Interviewer: The target is a DNA-binding protein from Comamonadaceae, possibly just one domain of it, and the binder is an antibody Fv.

Target: MSIDQNGEQAKASPSLDLETRTTIDTATAAFYFSRRPKTLNKWAVYGSGPLQPIRINGRLAWNVAEIRTILAGGSQ

Starting heavy chain (HC) and light chain (LC): VH: EVQLQQSGAELVKPGASVKLSCTASGFSITEFIFHWVKQRPEKGLEWIGRIRPSSGSTKYDPKFQDKATITADTSSNTAYLQLSSLTSEDTAVYYCAGVSPDGDLYWGQGTTLTVSS VL: DIQMTQSPASLSASVGETVTITCRASGNEPVNVAWYQQKQGKSPQLLVYNTDILLDGVPSRFSGSGSGTQYSLKINSLQPEDFGSYYCQHYRGIPKTFGGGTKLEIK

Here is the predicted structure of the unmutated complex.
Amino acid sequence: MSIDQNGEQAKASPSLDLETRTTIDTATAAFYFSRRPKTLNKWAVYGSGPLQPIRINGRLAWNVAEIRTILAGGSQ
Amino acid sequence: EVQLQQSGAELVKPGASVKLSCTASGFSITEFIFHWVKQRPEKGLEWIGRIRPSSGSTKYDPKFQDKATITADTSSNTAYLQLSSLTSEDTAVYYCAGVSPDGDLYWGQGTTLTVSS
Amino acid sequence: DIQMTQSPASLSASVGETVTITCRASGNEPVNVAWYQQKQGKSPQLLVYNTDILLDGVPSRFSGSGSGTQYSLKINSLQPEDFGSYYCQHYRGIPKTFGGGTKLEIK
């Protein structure tokens, strides 16, 4: 849990261009795709969608480099 | 409205091949992912494989690698499952299932295949 | 690969009863588990994914649980429409292995 300099819980994901993490959680990945997190969960359970997550410590993790590639290639 | 219509029941002899079809109406299959699932009454459900029609990319369960070939034809809006060298173990109901980009799952009605001498 | 052993193979229960169906994953690693319901003559429908998350529209009398290699689907206060077959499934980037199924007969 992060706390900003005023003691409030920090929230907000950076824009994709400013994202520095290698993998991100489903909520953040969904934000970058402009999709609901449940859509990404359905991609995982149905084996569908533009990418698939990996599992890290029992949680789904989404590769940021792959997200960038997909979103750049979908220019049409 | 998306609907998936599968081809009719098949009765075939051992050693033959069969090609089952799954035709979508209401939307183009290009953006979907299509799965094929086998069901035998006493064995339950088995995932066979899937195709991404936009690229033709496929993945298969290893048990079906040498049995099944999944293809798609975007111009006819149809996904196909071909099964080769049929044996009695291939007698089953076969379902296609399409997944939209939004994660919505649609099933075909199933095709019964009977392999009998 | 990981295999899912589901039990019981069949189960009879009365309306209003509570039942539990179990799946055990082979190996010793945690898995991603989903549960499907299939009514006679119909295609399977997803109920639960990621062990315990209900799909929208699934009645709250259904619940999933589990960790490690042991997973369960519990149905509280059985209703006549709950009759049918139930399958667990592990998935890892693609649908993978289904359990053998449980036929739930209500009477």

Where does the antibody sit?

Designer: On a helical stretch from target K38 to Y46, the loop after it, and a strand carrying I54 and R55. Numbering runs sequentially along each chain. Every structure and binding outcome here is a prediction from a modeled interface, not a measurement.

Interviewer: The first round is LC L55I+G93T. L55, in CDR-L2, grazes target K42, and G93, in CDR-L3, grazes G47 and Q52. Would that raise or lower predicted binding?

Designer: Lower it, sharply. No reliable pose emerges. Both new side chains branch near the backbone and may fit poorly, but neither can be blamed individually.

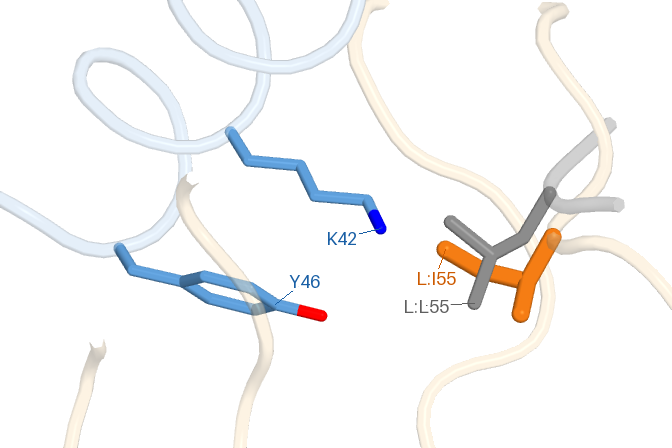
LC L55I near target K42 and Y46, overlaid on the earlier pose, with the old side chain gray, the new one orange and target residues blue. In every panel, a dashed line is a polar contact in that particular model; the discussion ignores those that don't recur across predictions.

Interviewer: Is LC L55E, at that same spot beside target K42, something I'd regret ordering?

Designer: No, predicted binding improves, and it becomes the current lead. E55 forms a salt bridge with K42, and LC Y49 now packs against that lysine, though HC D104 loses its own bridge to it. An acid seems well placed here.

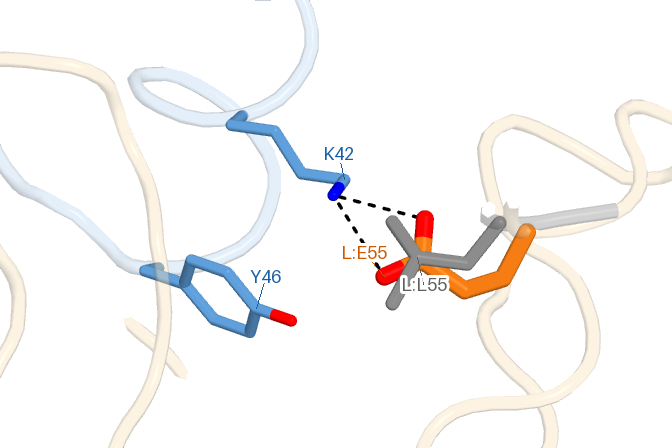
LC L55E with target K42 and Y46.

Interviewer: HC L105, in CDR-H3, rests against target Y46, and LC V31, in CDR-L1, brushes R55. Which way does modeled binding move with HC L105Y + LC V31E?

Designer: Steeply downward in the prediction, with no dependable pose. Tyrosine may crowd Y46, though the glutamate could also be responsible.

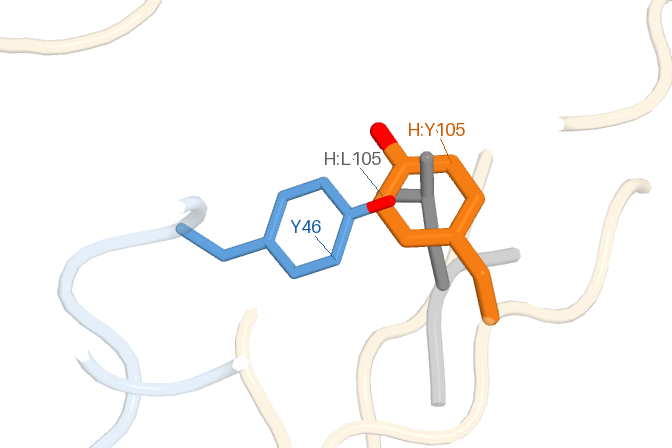
HC L105Y with target Y46.

Interviewer: HC L105W + LC G93N changes that leucine and the glycine skimming target Q52. Which is expected to bind more tightly, this or the current lead?

Designer: The current lead, by a wide predicted margin. The variant finds no convincing pose. Bulk at HC 105 is again suspect, but so is losing the flexible glycine.

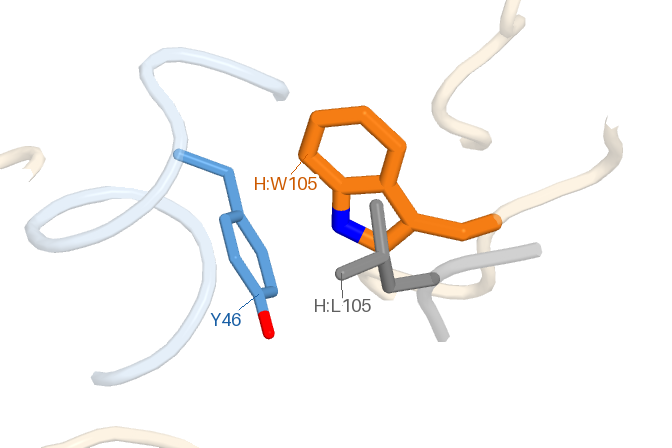
HC L105W with target Y46.

Interviewer: LC Y91, in CDR-L3, packs against target A44 and V45. Is Y91R a gain or a loss?

Designer: A large predicted loss, without a credible pose. Those small nonpolar residues probably offer nothing to offset a charge.

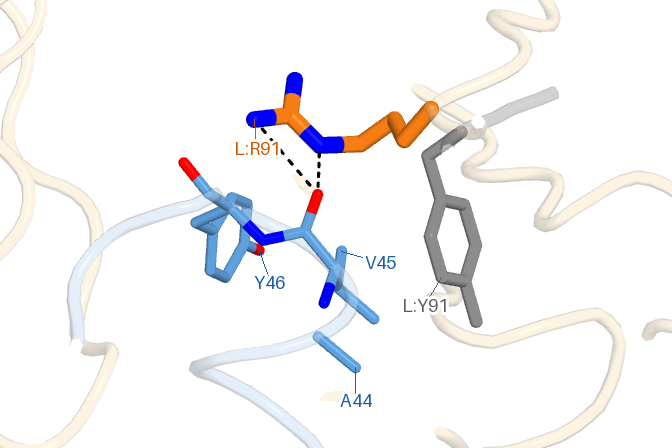
LC Y91R with target A44, V45 and Y46.

Interviewer: HC L105 lies against target Y46, while LC R92 has no stable contact. Is HC L105A + LC R92Y predicted to bind more tightly than the current lead?

Designer: Yes, as modeled, and both edits carry forward. A105 still touches Y46. Y92 packs against target I54 and R55 and hydrogen-bonds to the R55 backbone, while LC P30 gains a backbone hydrogen bond to R55 and touches G58. Some packing by HC V99 and LC L46 goes. The new grip on the strand plausibly outweighs that, but the edits arrive together.

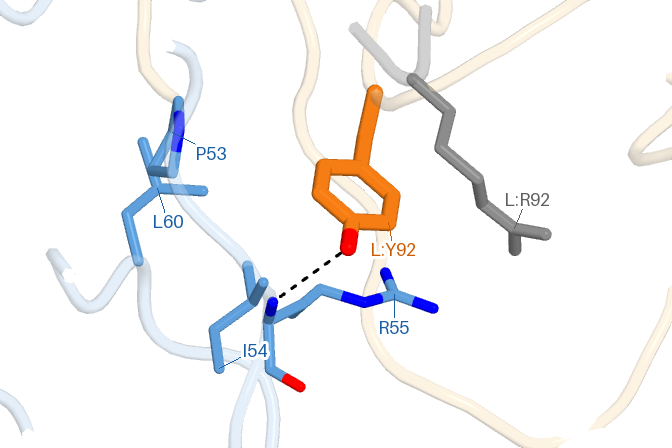
LC R92Y with target P53, I54, R55 and L60.

Interviewer: Would HC A105L + LC Y92K, replacing those contacts with target Y46 and the strand, raise or lower predicted binding?

Designer: Lower it, the model predicts. Leucine keeps the Y46 contact and HC V99 regains target S48, but lysine makes no lasting contact. Like the original arginine, it may be unwelcome beside the positive R55.

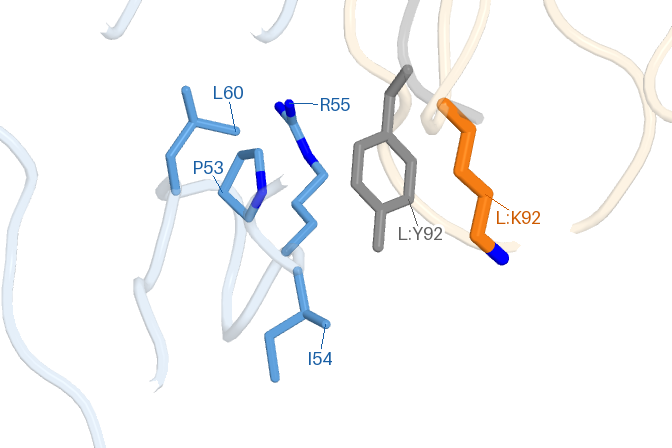
LC Y92K with target P53, I54, R55 and L60.

Interviewer: Would I regret HC A105M + LC Y92G, at the same positions?

Designer: Probably; predicted binding gets worse. Methionine packs against target Y46 and some packing returns elsewhere, but glycine has no side chain to hold I54 and R55.

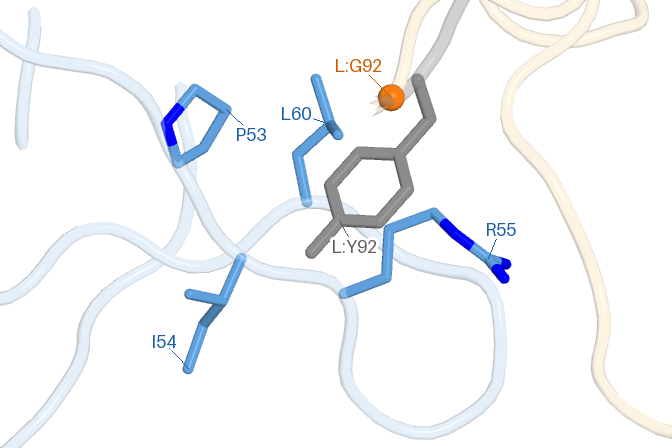
LC Y92G with target P53, I54, R55 and L60.

Interviewer: And the direction for HC A105M alone, next to target Y46?

Designer: Downward, in the model. Methionine still contacts Y46, and HC V99 and LC N32 pick up packing, but LC P30 leaves target G58. This isolates position 105, suggesting that a longer side chain shifts the fit unfavorably.

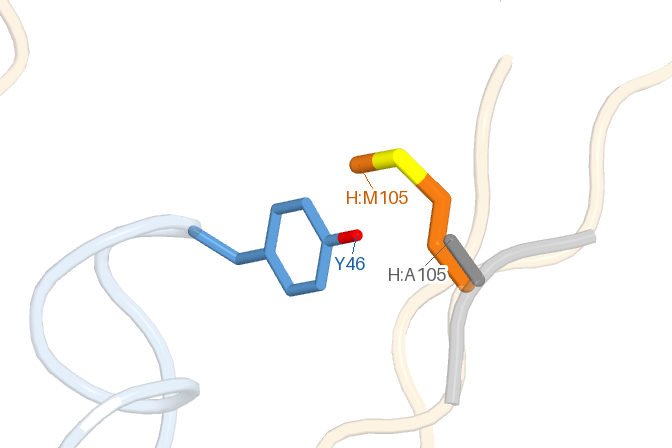
HC A105M with target Y46.

Interviewer: LC E29, in CDR-L1, has no consistent target contact. Which is expected to bind more tightly, E29I or the current lead?

Designer: The current lead is predicted to. Isoleucine only grazes target R55, and LC P30 trades its backbone hydrogen bond to R55 for packing. The acid may help through longer-range attraction or loop shape.

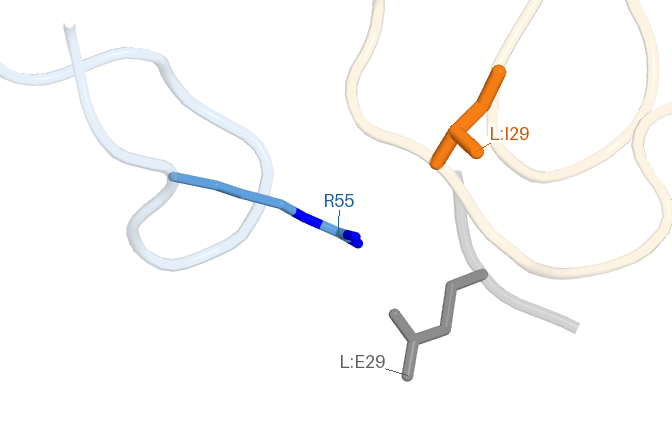
LC E29I with target R55, the old binder overlaid on the new pose.

Interviewer: HC V99, in CDR-H3, packs against target Y46, and LC Y92 holds I54 and R55. Is HC V99L + LC Y92W a gain or a loss?

Designer: A heavy predicted loss, with no trustworthy pose. Both edits add bulk at existing contacts, so either could overfill its space.

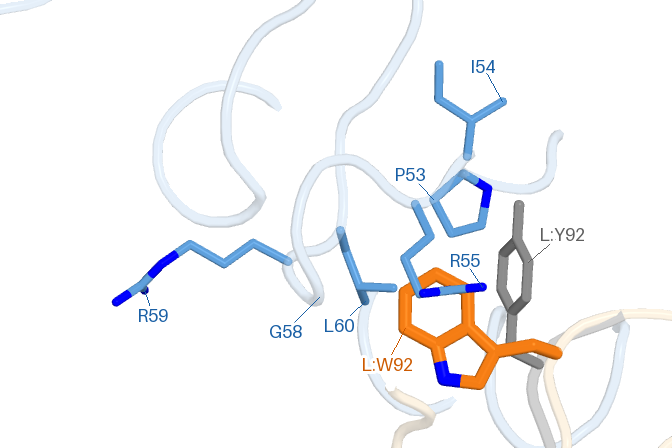
LC Y92W with target I54, R55 and their neighbors.

Interviewer: HC D102, in CDR-H3, forms a salt bridge with target R35, and LC Y91 covers A44 and V45. Is HC D102Q + LC Y91M expected to bind more tightly?

Designer: No, far less tightly by prediction. Neutral glutamine merely brushes target R35 and T39. Methionine keeps the packing, but LC Y92 loses its hydrogen bond to the R55 backbone. Either loss could matter.

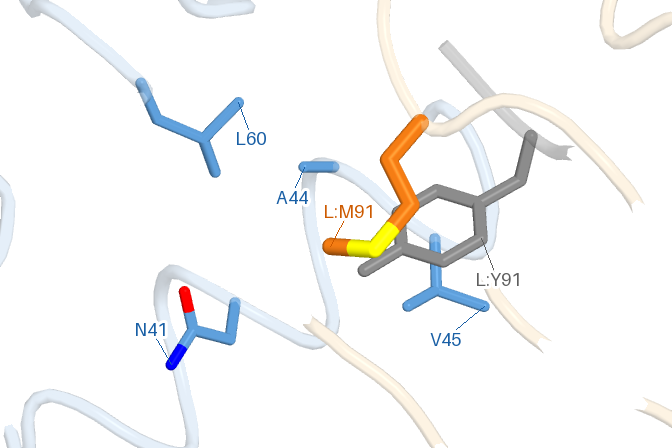
LC Y91M with target N41, A44, V45 and L60.

Interviewer: LC N32, in CDR-L1, now only skims target R55 and L60. Would N32D raise or lower predicted binding?

Designer: Neither; predicted binding is about the same, and the current lead stays. Aspartate forms a salt bridge with R55, while LC P30 loses target G58. That loss, or the cost of stripping water from the charges, may cancel the benefit.

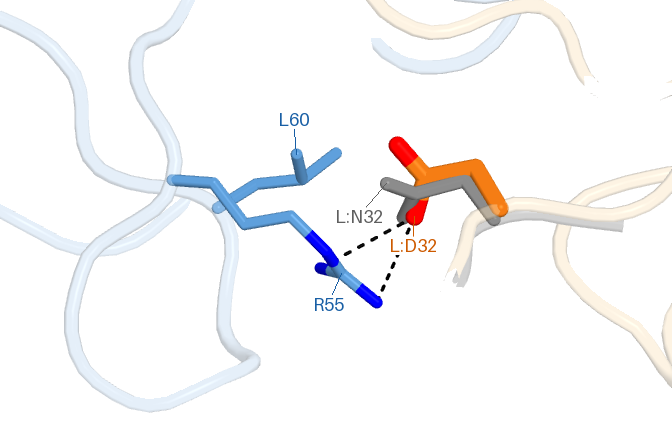
LC N32D with target R55 and L60.

Interviewer: LC Y91F removes the hydroxyl from the ring on target A44 and V45. Would I regret it?

Designer: Probably; modeled binding weakens. The packing remains, and LC N32 even gains a hydrogen bond to the target G58 backbone. The hydroxyl seems to matter, but the contacts don't show why.

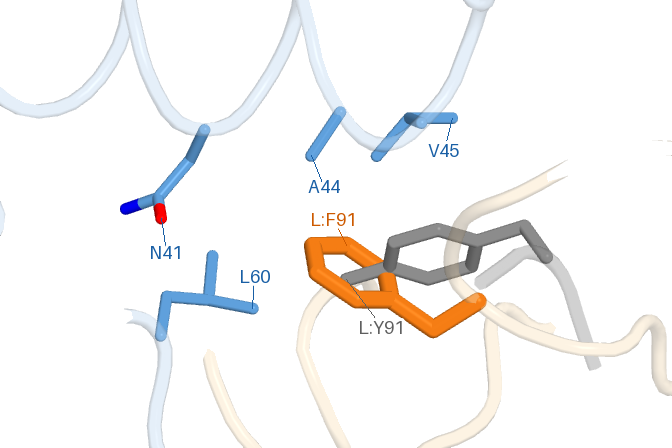
LC Y91F with target N41, A44, V45 and L60.

Interviewer: HC G103, in CDR-H3, lightly touches target K42 and Y46, and framework LC Y49 lies across N41, K42 and V45. Which direction for HC G103I + LC Y49E?

Designer: Far downward, the model predicts. Isoleucine packs against target T39 and K42, and LC L54 gains a backbone hydrogen bond to K38, but glutamate retains only K42. HC P101 loses its backbone hydrogen bond to W43, and HC D102 its bridge to R35. A displaced CDR-H3, the missing ring, or both could explain it.

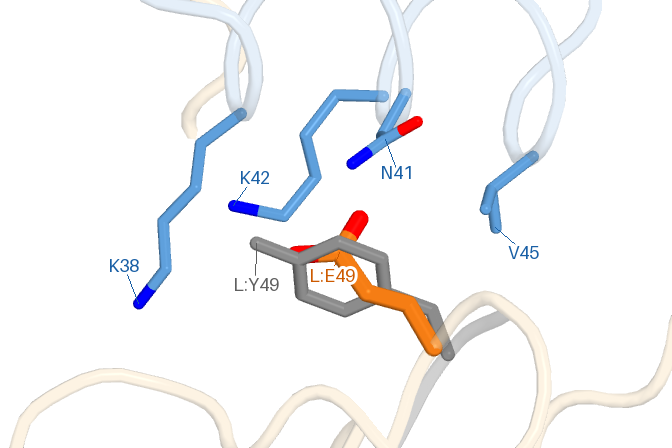
LC Y49E with target K38, N41, K42 and V45.

Interviewer: LC P30, in CDR-L1, hydrogen-bonds through its backbone to target R55 and touches G58. Which is expected to bind more tightly, P30E or the current lead?

Designer: The current lead, by prediction. Glutamate keeps both contacts and adds a salt bridge to R55, which LC V31 and N32 also engage. The contacts don't explain the drop; perhaps proline's rigidity holds the loop in shape.

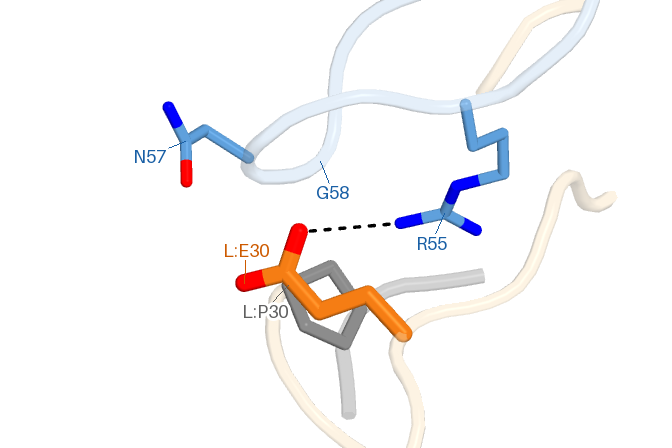
LC P30E with target R55, N57 and G58.

Interviewer: LC Y91R comes up again, now with LC Y92 next door and Y91 still on target A44 and V45. Gain or loss?

Designer: A large predicted loss, again without a reliable pose. The patch appears to reject arginine in either background.

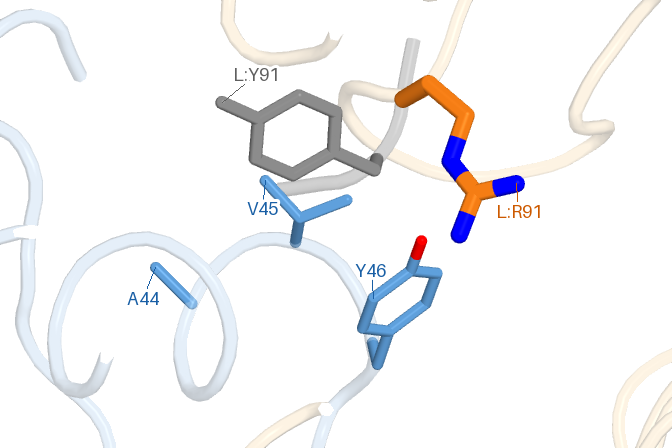
LC Y91R with target A44, V45 and Y46.

Interviewer: HC I33, in CDR-H1, packs against target S48, while HC S57, in CDR-H2, makes no regular contact. Is HC I33V+S57D expected to bind more tightly?

Designer: Yes, it is predicted to, and it becomes the current lead. Valine keeps S48, which HC R52 now packs against too, while aspartate stays out of steady contact. The smaller valine may make room, or the acid may position R52; their shares are unknown.

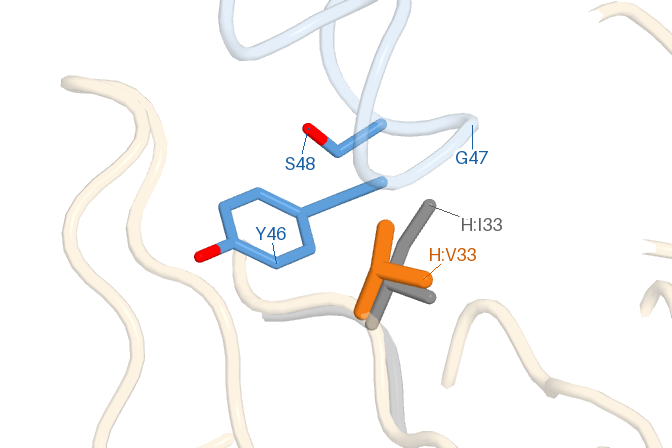
HC I33V with target Y46, G47 and S48.

Interviewer: Which design is best overall?

Designer: That one, carrying HC I33V+S57D+L105A and LC L55E+R92Y. Its predicted binding is far better than the starting design's, with moderate confidence in the interface.

Final sequences: VH: EVQLQQSGAELVKPGASVKLSCTASGFSITEFVFHWVKQRPEKGLEWIGRIRPSSGDTKYDPKFQDKATITADTSSNTAYLQLSSLTSEDTAVYYCAGVSPDGDAYWGQGTTLTVSS VL: DIQMTQSPASLSASVGETVTITCRASGNEPVNVAWYQQKQGKSPQLLVYNTDILEDGVPSRFSGSGSGTQYSLKINSLQPEDFGSYYCQHYYGIPKTFGGGTKLEIK

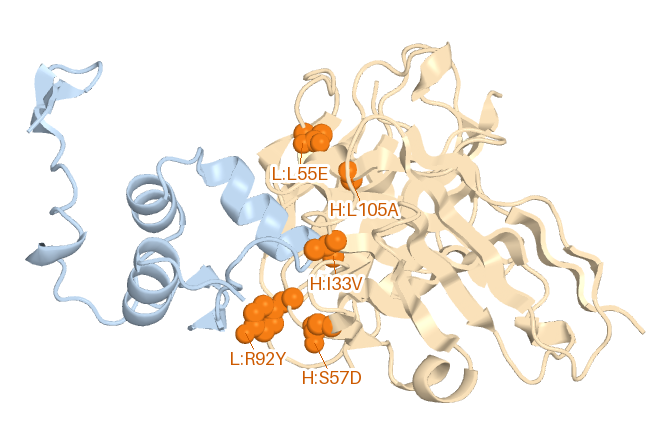
The final complex, with the target pale blue, the binder pale orange and the changed side chains as orange spheres.

Interviewer: So what does this target want from a binder?

Designer: The predictions favor acids at LC 55, LC 56 and HC 102, facing target K42, K38 and R35. They favor tyrosines at LC 49 and 91 against the helix, and at LC 92 against I54 and R55, with proline at LC 30. Around target Y46 and S48, they favor compact side chains at HC 33, 99 and 105, while HC H35 and R52 hydrogen-bond to the target backbone.

They argue against replacing LC Y91, especially with arginine, against positive charge at LC 92, and against bulk near Y46, though the last two rest largely on combined edits. And a new salt bridge is no guarantee: those added to target R55 bring no predicted gain.